User: The target is a DUF4145 domain-containing protein from Mesorhizobium, possibly just one domain of it.

Target sequence: MFSDKYAGSFPIARAVRVTDSVIQNDLSLGGRSHLDQIRREANGCYDSGFYNACAMMCRRLVELLLIEAFQKGGHINAITAANGELRSFGDIIAATKSKQYVKLSRSAPSTLDKVKATGDAAAHHRYYNTSKRDIDDLNPNLRQLVAELAALAGL

Starting minibinder: SDFDDLKEALEEFLEQMLKIEGKISDSTIDILVYMAAIYFGGISKKNQEILRKALKEAIKKIKKGDSPEEKAKIASEDLVETVKKLLEESQ

Computed backbone of the complex, before any changes:
């Protein structure tokens, strides 16, 4: 093996750890490797103090799960634009709030708004710097939302 | 400039993800394209796919032994240059 080709670059070991500091690991995401990776990365970023990255990963995970829930319910057309592209996360949240397509707990709409706002602010971090508290304040509502969406998506 | 701000944000995110994962994963690529799209108020899905492909090609330029900082710089520079070209073509 050519281990010297990889030696000295940087350690990789931290990237393979599985934690659940933000999103619970005991929840099945349907064996979807992409979703599992986003969850792992969100938790890893939190553990390393990379809170902007954590916020963006959480937002993306919730967005993907919400899309899956619409699709499982047969409502993908409600979140698809005329050109065949998926609508923005903001538009998908608006469709969720209409209560026509997915059944979520009473707290879920405000949690969706907060997750989106936190992740979008992190993407523009020059104006905002996401703190540990910003992430901590999302839970337990974030964990409940992720579990709800995974269930609705049939995962 | 807005491009300098985007490059700085992409570079920081990439460096952090390389420290976590040791590689630039598909989920990291998704977030990079999302960051570019949100920063400029929306980039079409077609152009987002062009960005994704450009980023995957930029990753091939990364050498073994490059630090996370060097890898992040290579990828962020190529992505920003691609965004510049796409915006110029749309005008």

What is the site like?

Reply: It is largely helical, with a hydrophobic patch formed by target C45, F50, A53, M56 and M57. Around it lie target E41, R60, E63 and loops carrying E85 and R126. All structures and outcomes here are computed, so experiments might show something different.

User: What happens with binder mutations D to E at position 30 and K to R at positions 45 and 46?

Reply: The mutant ranks worse than the parent, meaning the best design so far. Binder R45 gains a hydrogen bond to target L86's backbone. However, E30, while keeping the salt bridge to target R60, loses the hydrogen bond to target H34, which may offset that gain.

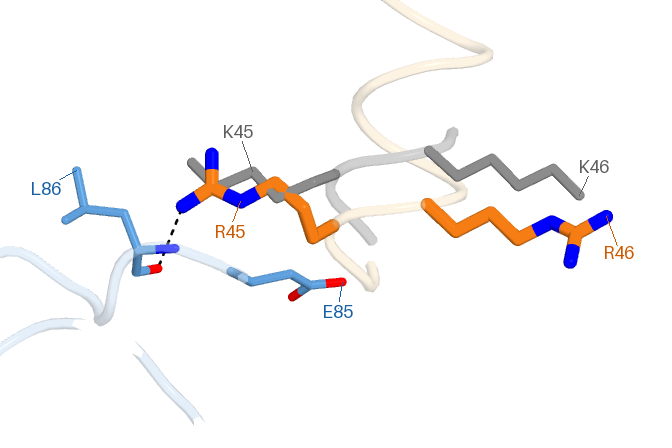
K to R at positions 45 and 46, with old side chains gray, new ones orange, and target E85 and L86 blue. These views use one predicted model apiece and draw its polar contacts as dashes; the text follows the consensus of the predictions, so the two can differ.

User: What about A to E at position 9 and M to F at 17?

Reply: It scores far below the parent. E9 gains hydrogen bonds to the target backbone, but binder F13 and I31 lose contact with target M57 and M56, respectively. The rigid F17 ring may disturb packing that flexible methionine allows.

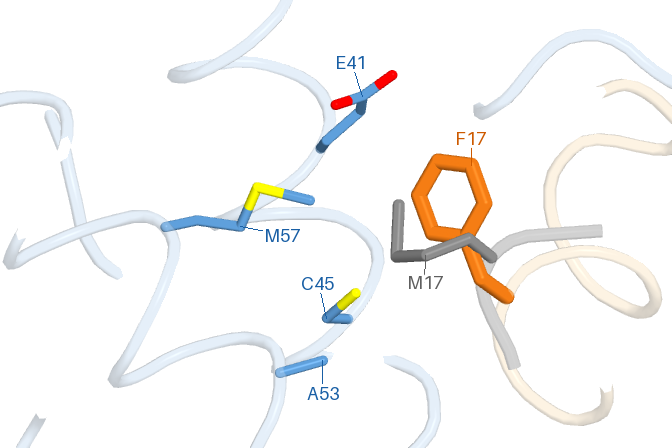
M to F at position 17, beside target E41, C45 and M57.

User: And Q to L at position 16, E to D at 21 and Y to F at 34?

Reply: The predicted effect is negative. Without its hydroxyl, binder residue 34 loses hydrogen bonds to target R59 and D120, a plausible cost. L16 adds contact with target C45, while D21 leaves a negative charge near target E41.

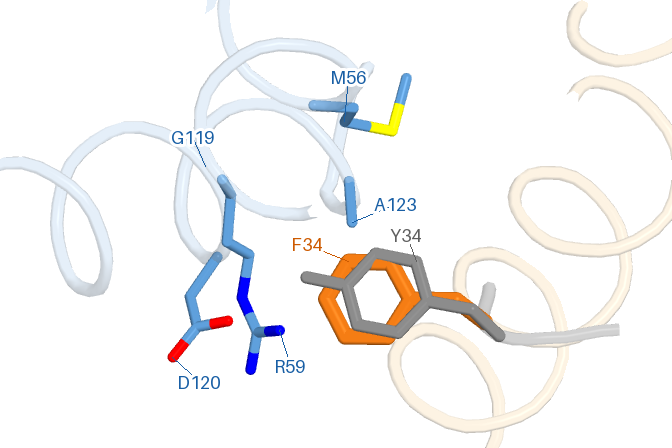
Y to F at position 34, near target M56, R59 and D120.

User: Q to R at position 16, with D to H at 66?

Reply: This mutant ranks far worse. R16 still lies against target F50 and H66 has no stable target partner, but the binder shifts, losing some packing with target M57 and H124. Which mutation drives that is unclear.

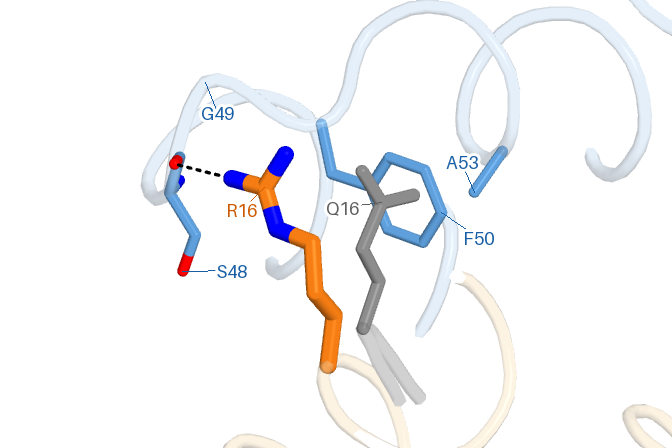
Q to R at position 16, beside target S48 and F50.

User: How do D to Y at position 5 and D to V at 66 fare?

Reply: They underperform badly in silico. Y5 trades a salt bridge with target R126 for simple packing. V66 makes no lasting target contact, though replacing a loop aspartate could affect the binder's own fold.

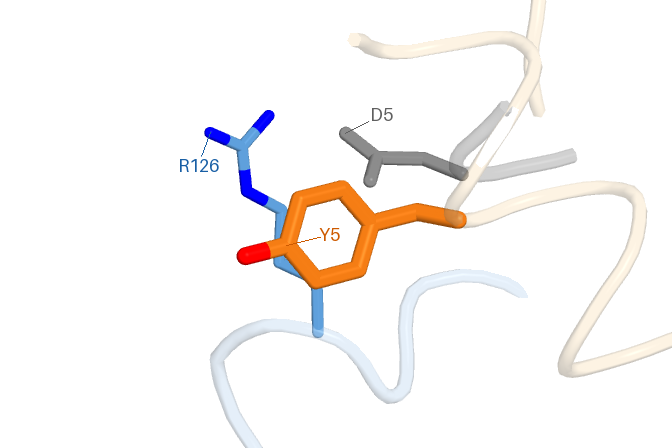
D to Y at position 5, next to target R126.

User: What of M to L at position 17 and I to L at 20?

Reply: The pair scores below the parent. L17 keeps methionine's partners, whereas L20 retains target G44 but loses target C45 and F50. Either altered shape could be responsible.

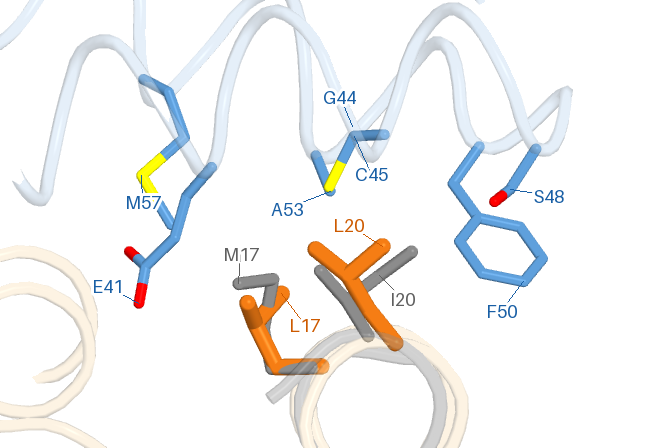
M to L at position 17 and I to L at 20, near target G44, C45 and F50.

User: A to S at position 9 and S to A at 27?

Reply: The ranking is about level. A27 cannot hydrogen-bond to target E41 as serine does, but new contact with target Q37 may compensate. S9 only grazes the target.

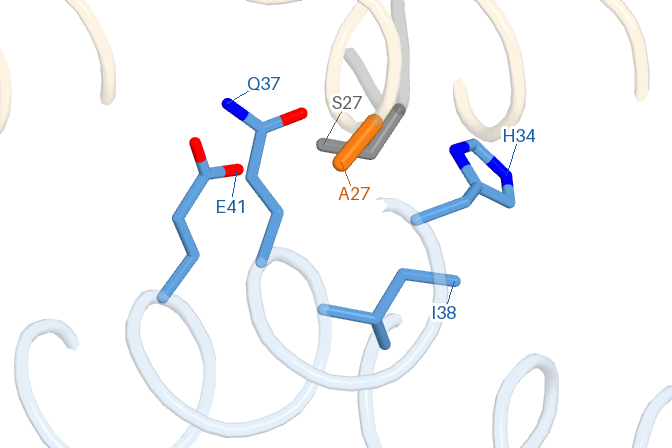
S to A at position 27, among target Q37, I38 and E41.

User: And D to S at position 5 with I to L at 20?

Reply: This mutant ranks better and becomes the parent. S5 touches target R126 without the salt bridge, and L20 again loses target C45 and F50, so the contacts don't explain the gain. Those same losses therefore seem insufficient to explain the earlier setbacks.

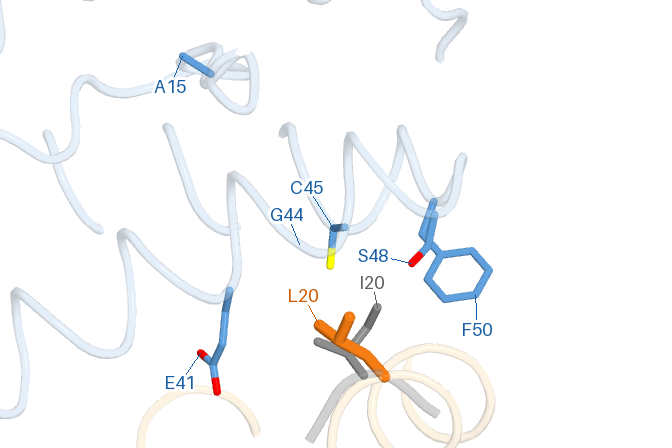
I to L at position 20, near target G44, C45 and F50.

User: What about S to L at position 5, F to N at 13, E to D at 21 and D to M at 26?

Reply: The predicted effect is strongly negative. N13 bonds to target A53's backbone but gives up phenylalanine's packing across the hydrophobic patch, probably a costly trade. The binder shifts, with M26 reaching target F10, L5 staying on target R126, and D21 still near like-charged target E41.

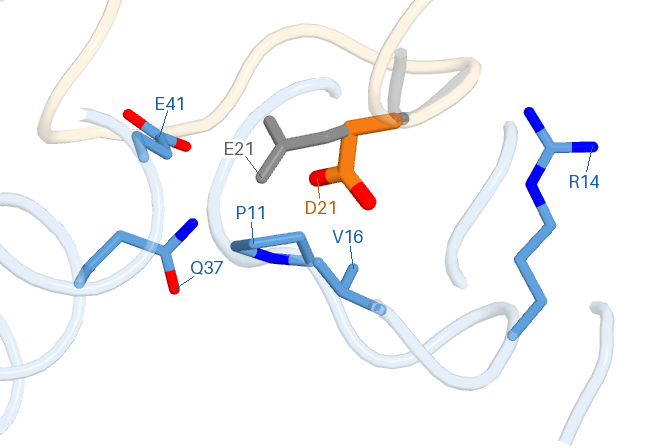
E to D at position 21, near target V16 and E41, with the old binder overlaid on the new pose.

User: Q to T at position 16, plus M to L at 17 and 35?

Reply: It ranks far worse. The binder cannot be placed reliably, so the new contacts are unknown. All three original residues touch the target's hydrophobic patch, where shorter, branched replacements may fit poorly.

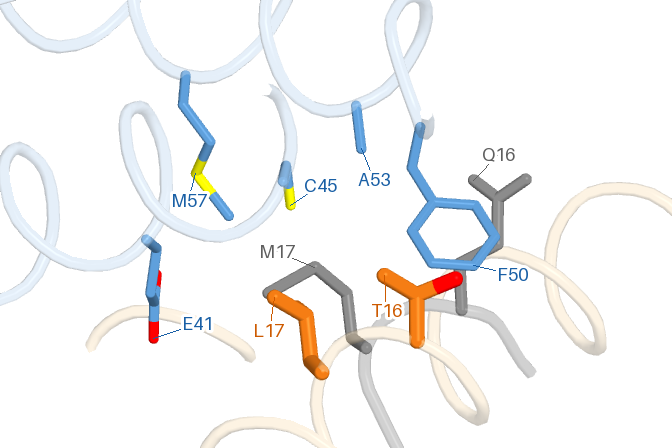
M to L at position 17 and Q to T at 16, with target C45, F50 and M57.

User: How about D to S at position 30 and Y to E at 39?

Reply: The mutant underperforms in silico. S30 forfeits the salt bridge to target R60, and E39 replaces aromatic packing against target H124 with a hydrogen bond. Either loss could matter.

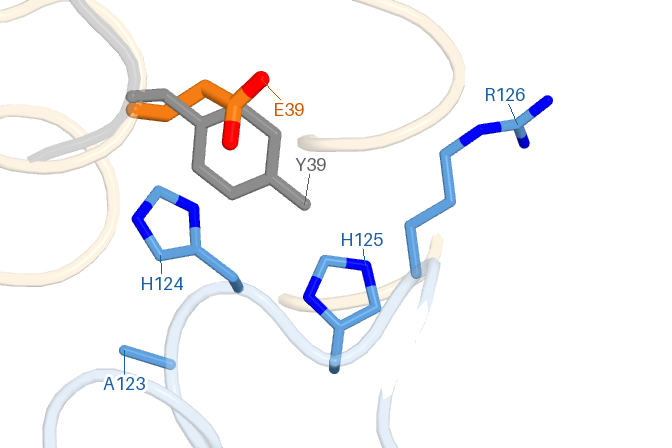
Y to E at position 39, beside target A123 and H124.

User: And S to E at position 5, E to Y at 21, I to V at 31 and Y to L at 39?

Reply: This set outperforms the parent in silico and is carried forward. Y21 rests against target V16 and E41, plausibly relieving repulsion between glutamates. E5 hydrogen-bonds to target H124, and binder E8 gains a salt bridge to target R126. V31 and L39 keep the old partners. No single mutation can take the credit.

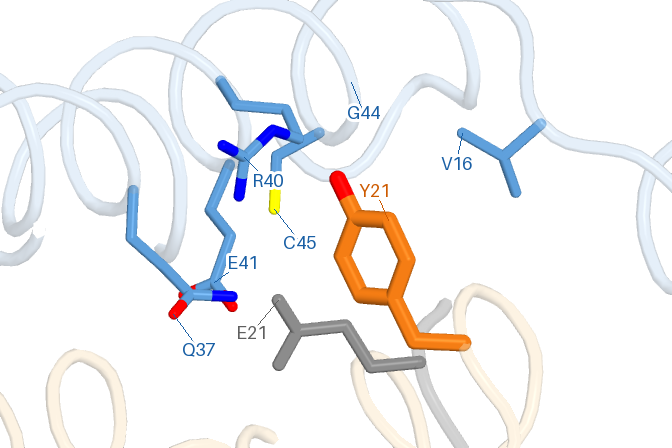
E to Y at position 21, near target V16 and E41.

User: A to S at position 9 with L to W at 39?

Reply: It scores below the new parent. W39 adds a hydrogen bond to target A123's backbone, but binder residues 5, 9 and 12 lose hydrogen bonds to target H124, H125 and N52, respectively, perhaps outweighing it.

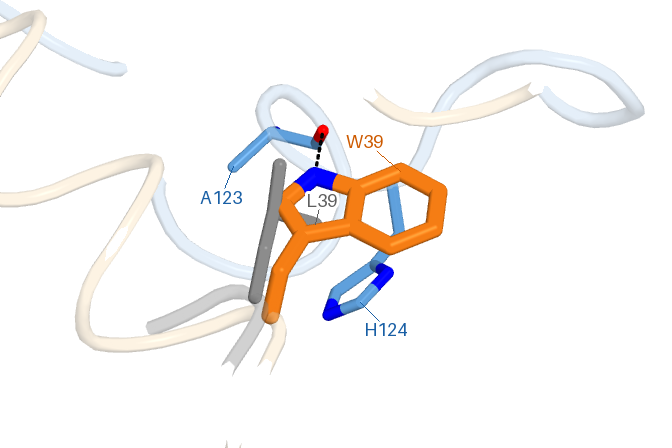
L to W at position 39, beside target A123 and H124.

User: What of Y to D at position 34, L to W at 39 and K to R at 45?

Reply: The predicted effect is positive, making this the parent. D34 exchanges aromatic packing for a salt bridge with target R60, though it sits near acidic target E63. Where lysine reaches only target E85, R45 also pairs with E63 and bonds to the target backbone at L86 and R87. W39 again bonds to target A123. Since R45 and W39 each appear in lower-ranked mutants, context seems important: arginine may offset the repulsion D34 introduces.

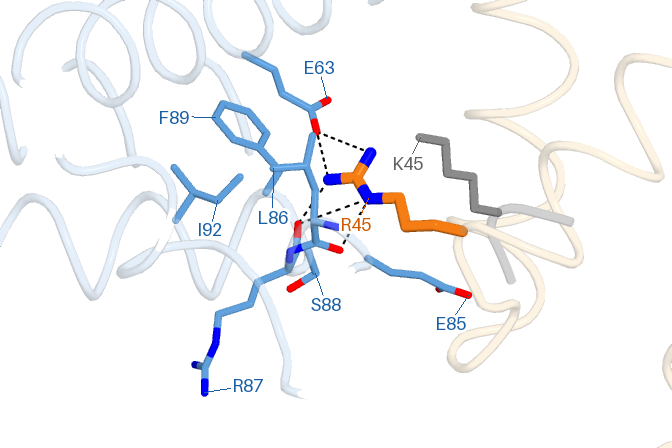
K to R at position 45, among target E63, E85, L86 and R87.

User: E to Q at position 12, W to Y at 39 and R to F at 45?

Reply: That ranks worse. Q12 and Y39 preserve the old contacts, so suspicion falls on F45, whose nonpolar ring cannot reproduce arginine's bonds to target E63, L86 and R87.

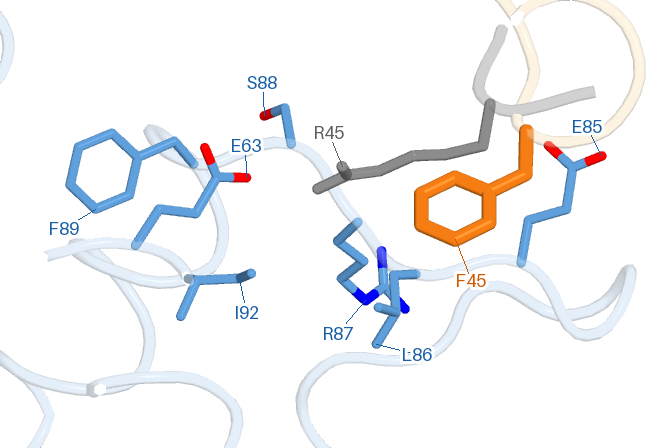
R to F at position 45, near target E63, E85 and L86.

User: And D to Y at position 34, R to K at 45 and K to R at 56?

Reply: The mutant scores far below the parent. Y34 recovers its packing, but the salt bridges to target R60 and E63 disappear, along with the bonds to target L86 and R87. Binder R56 has no consistent target contact, suggesting that D34, R45 or both matter most.

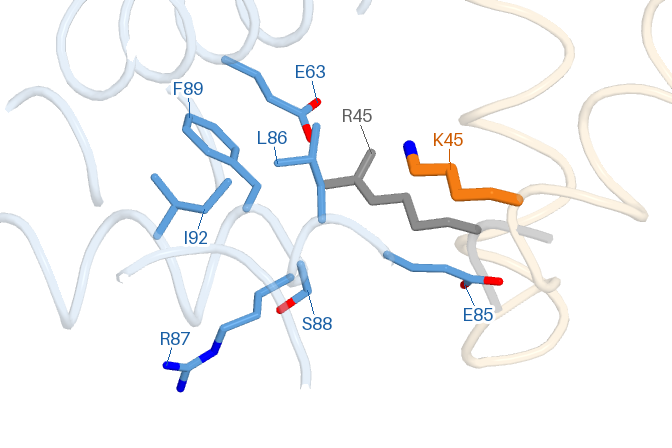
R to K at position 45, near target E63, L86 and R87.

User: How do E to L at position 12 and S to V at 27 fare?

Reply: They roughly tie with the parent, which stays. Hydrogen bonds to target H125 and Q37 vanish, but V27 additionally touches target H34, I38 and E41, possibly balancing the loss.

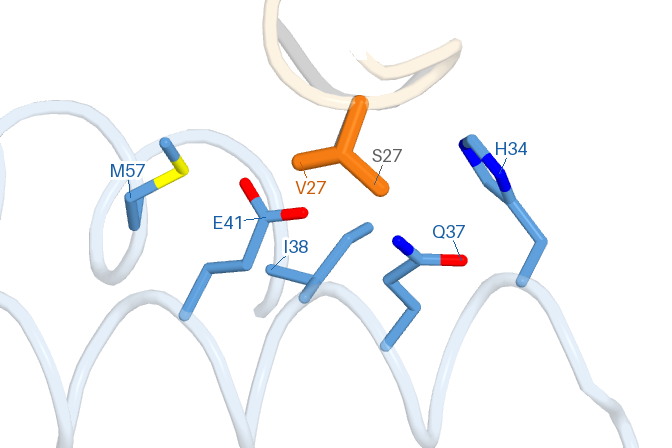
S to V at position 27, among target H34, Q37 and I38.

User: G to N at position 42 and S to N at 90?

Reply: The predicted effect is about neutral, and the parent stays. Neither binder loop position steadily engages the target, before or after.

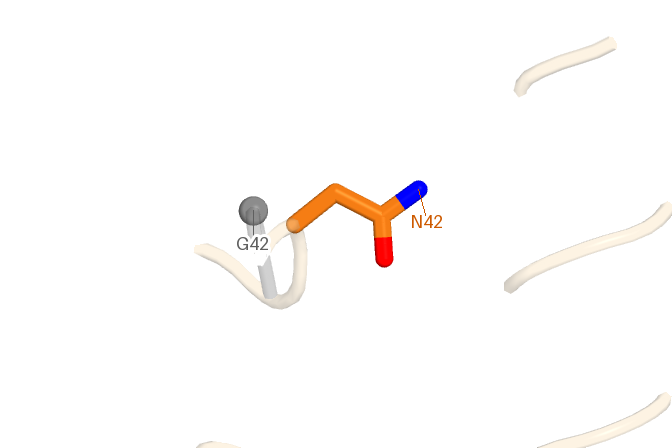
G to N at position 42, with the old binder overlaid on the new pose and no target residue close enough to draw.

User: Which design is best overall?

Reply: The parent that gains D34, W39 and R45 ranks far better than the start, with a confidently predicted interface. It also carries E5, L20, Y21 and V31.

Its sequence: SDFDELKEALEEFLEQMLKLYGKISDSTIDVLVDMAAIWFGGISRKNQEILRKALKEAIKKIKKGDSPEEKAKIASEDLVETVKKLLEESQ

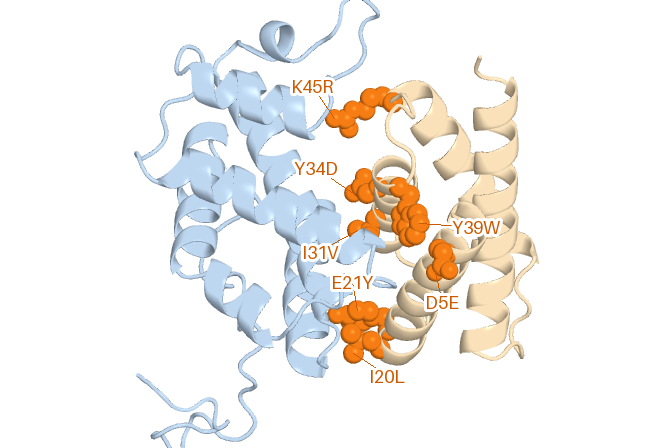
The final complex, with the target pale blue, the binder pale orange and side chains differing from the start as orange spheres.

User: What does this target want from a binder?

Reply: The predictions favor a hydrophobic center, with binder F13, M17, L20, V31 and M35 covering the patch around target C45, F50 and M56. Around it, they favor uncharged Y21 beside target E41, aspartates at 30 and 34 facing target R60, and, in that setting, arginine at 45 reaching target E63 and the nearby loop backbone. Binder E8 pairs with target R126, while a bulky residue at binder position 39 covers target H124. Binder positions 12, 27, 42 and 90 appear more tolerant.

The predictions argue against a small polar residue at 13, replacing M17 or Q16, dropping the acid at 30, and replacing D66 despite its lack of steady target contacts. Because every mutant combines mutations, each of these preferences remains an inference.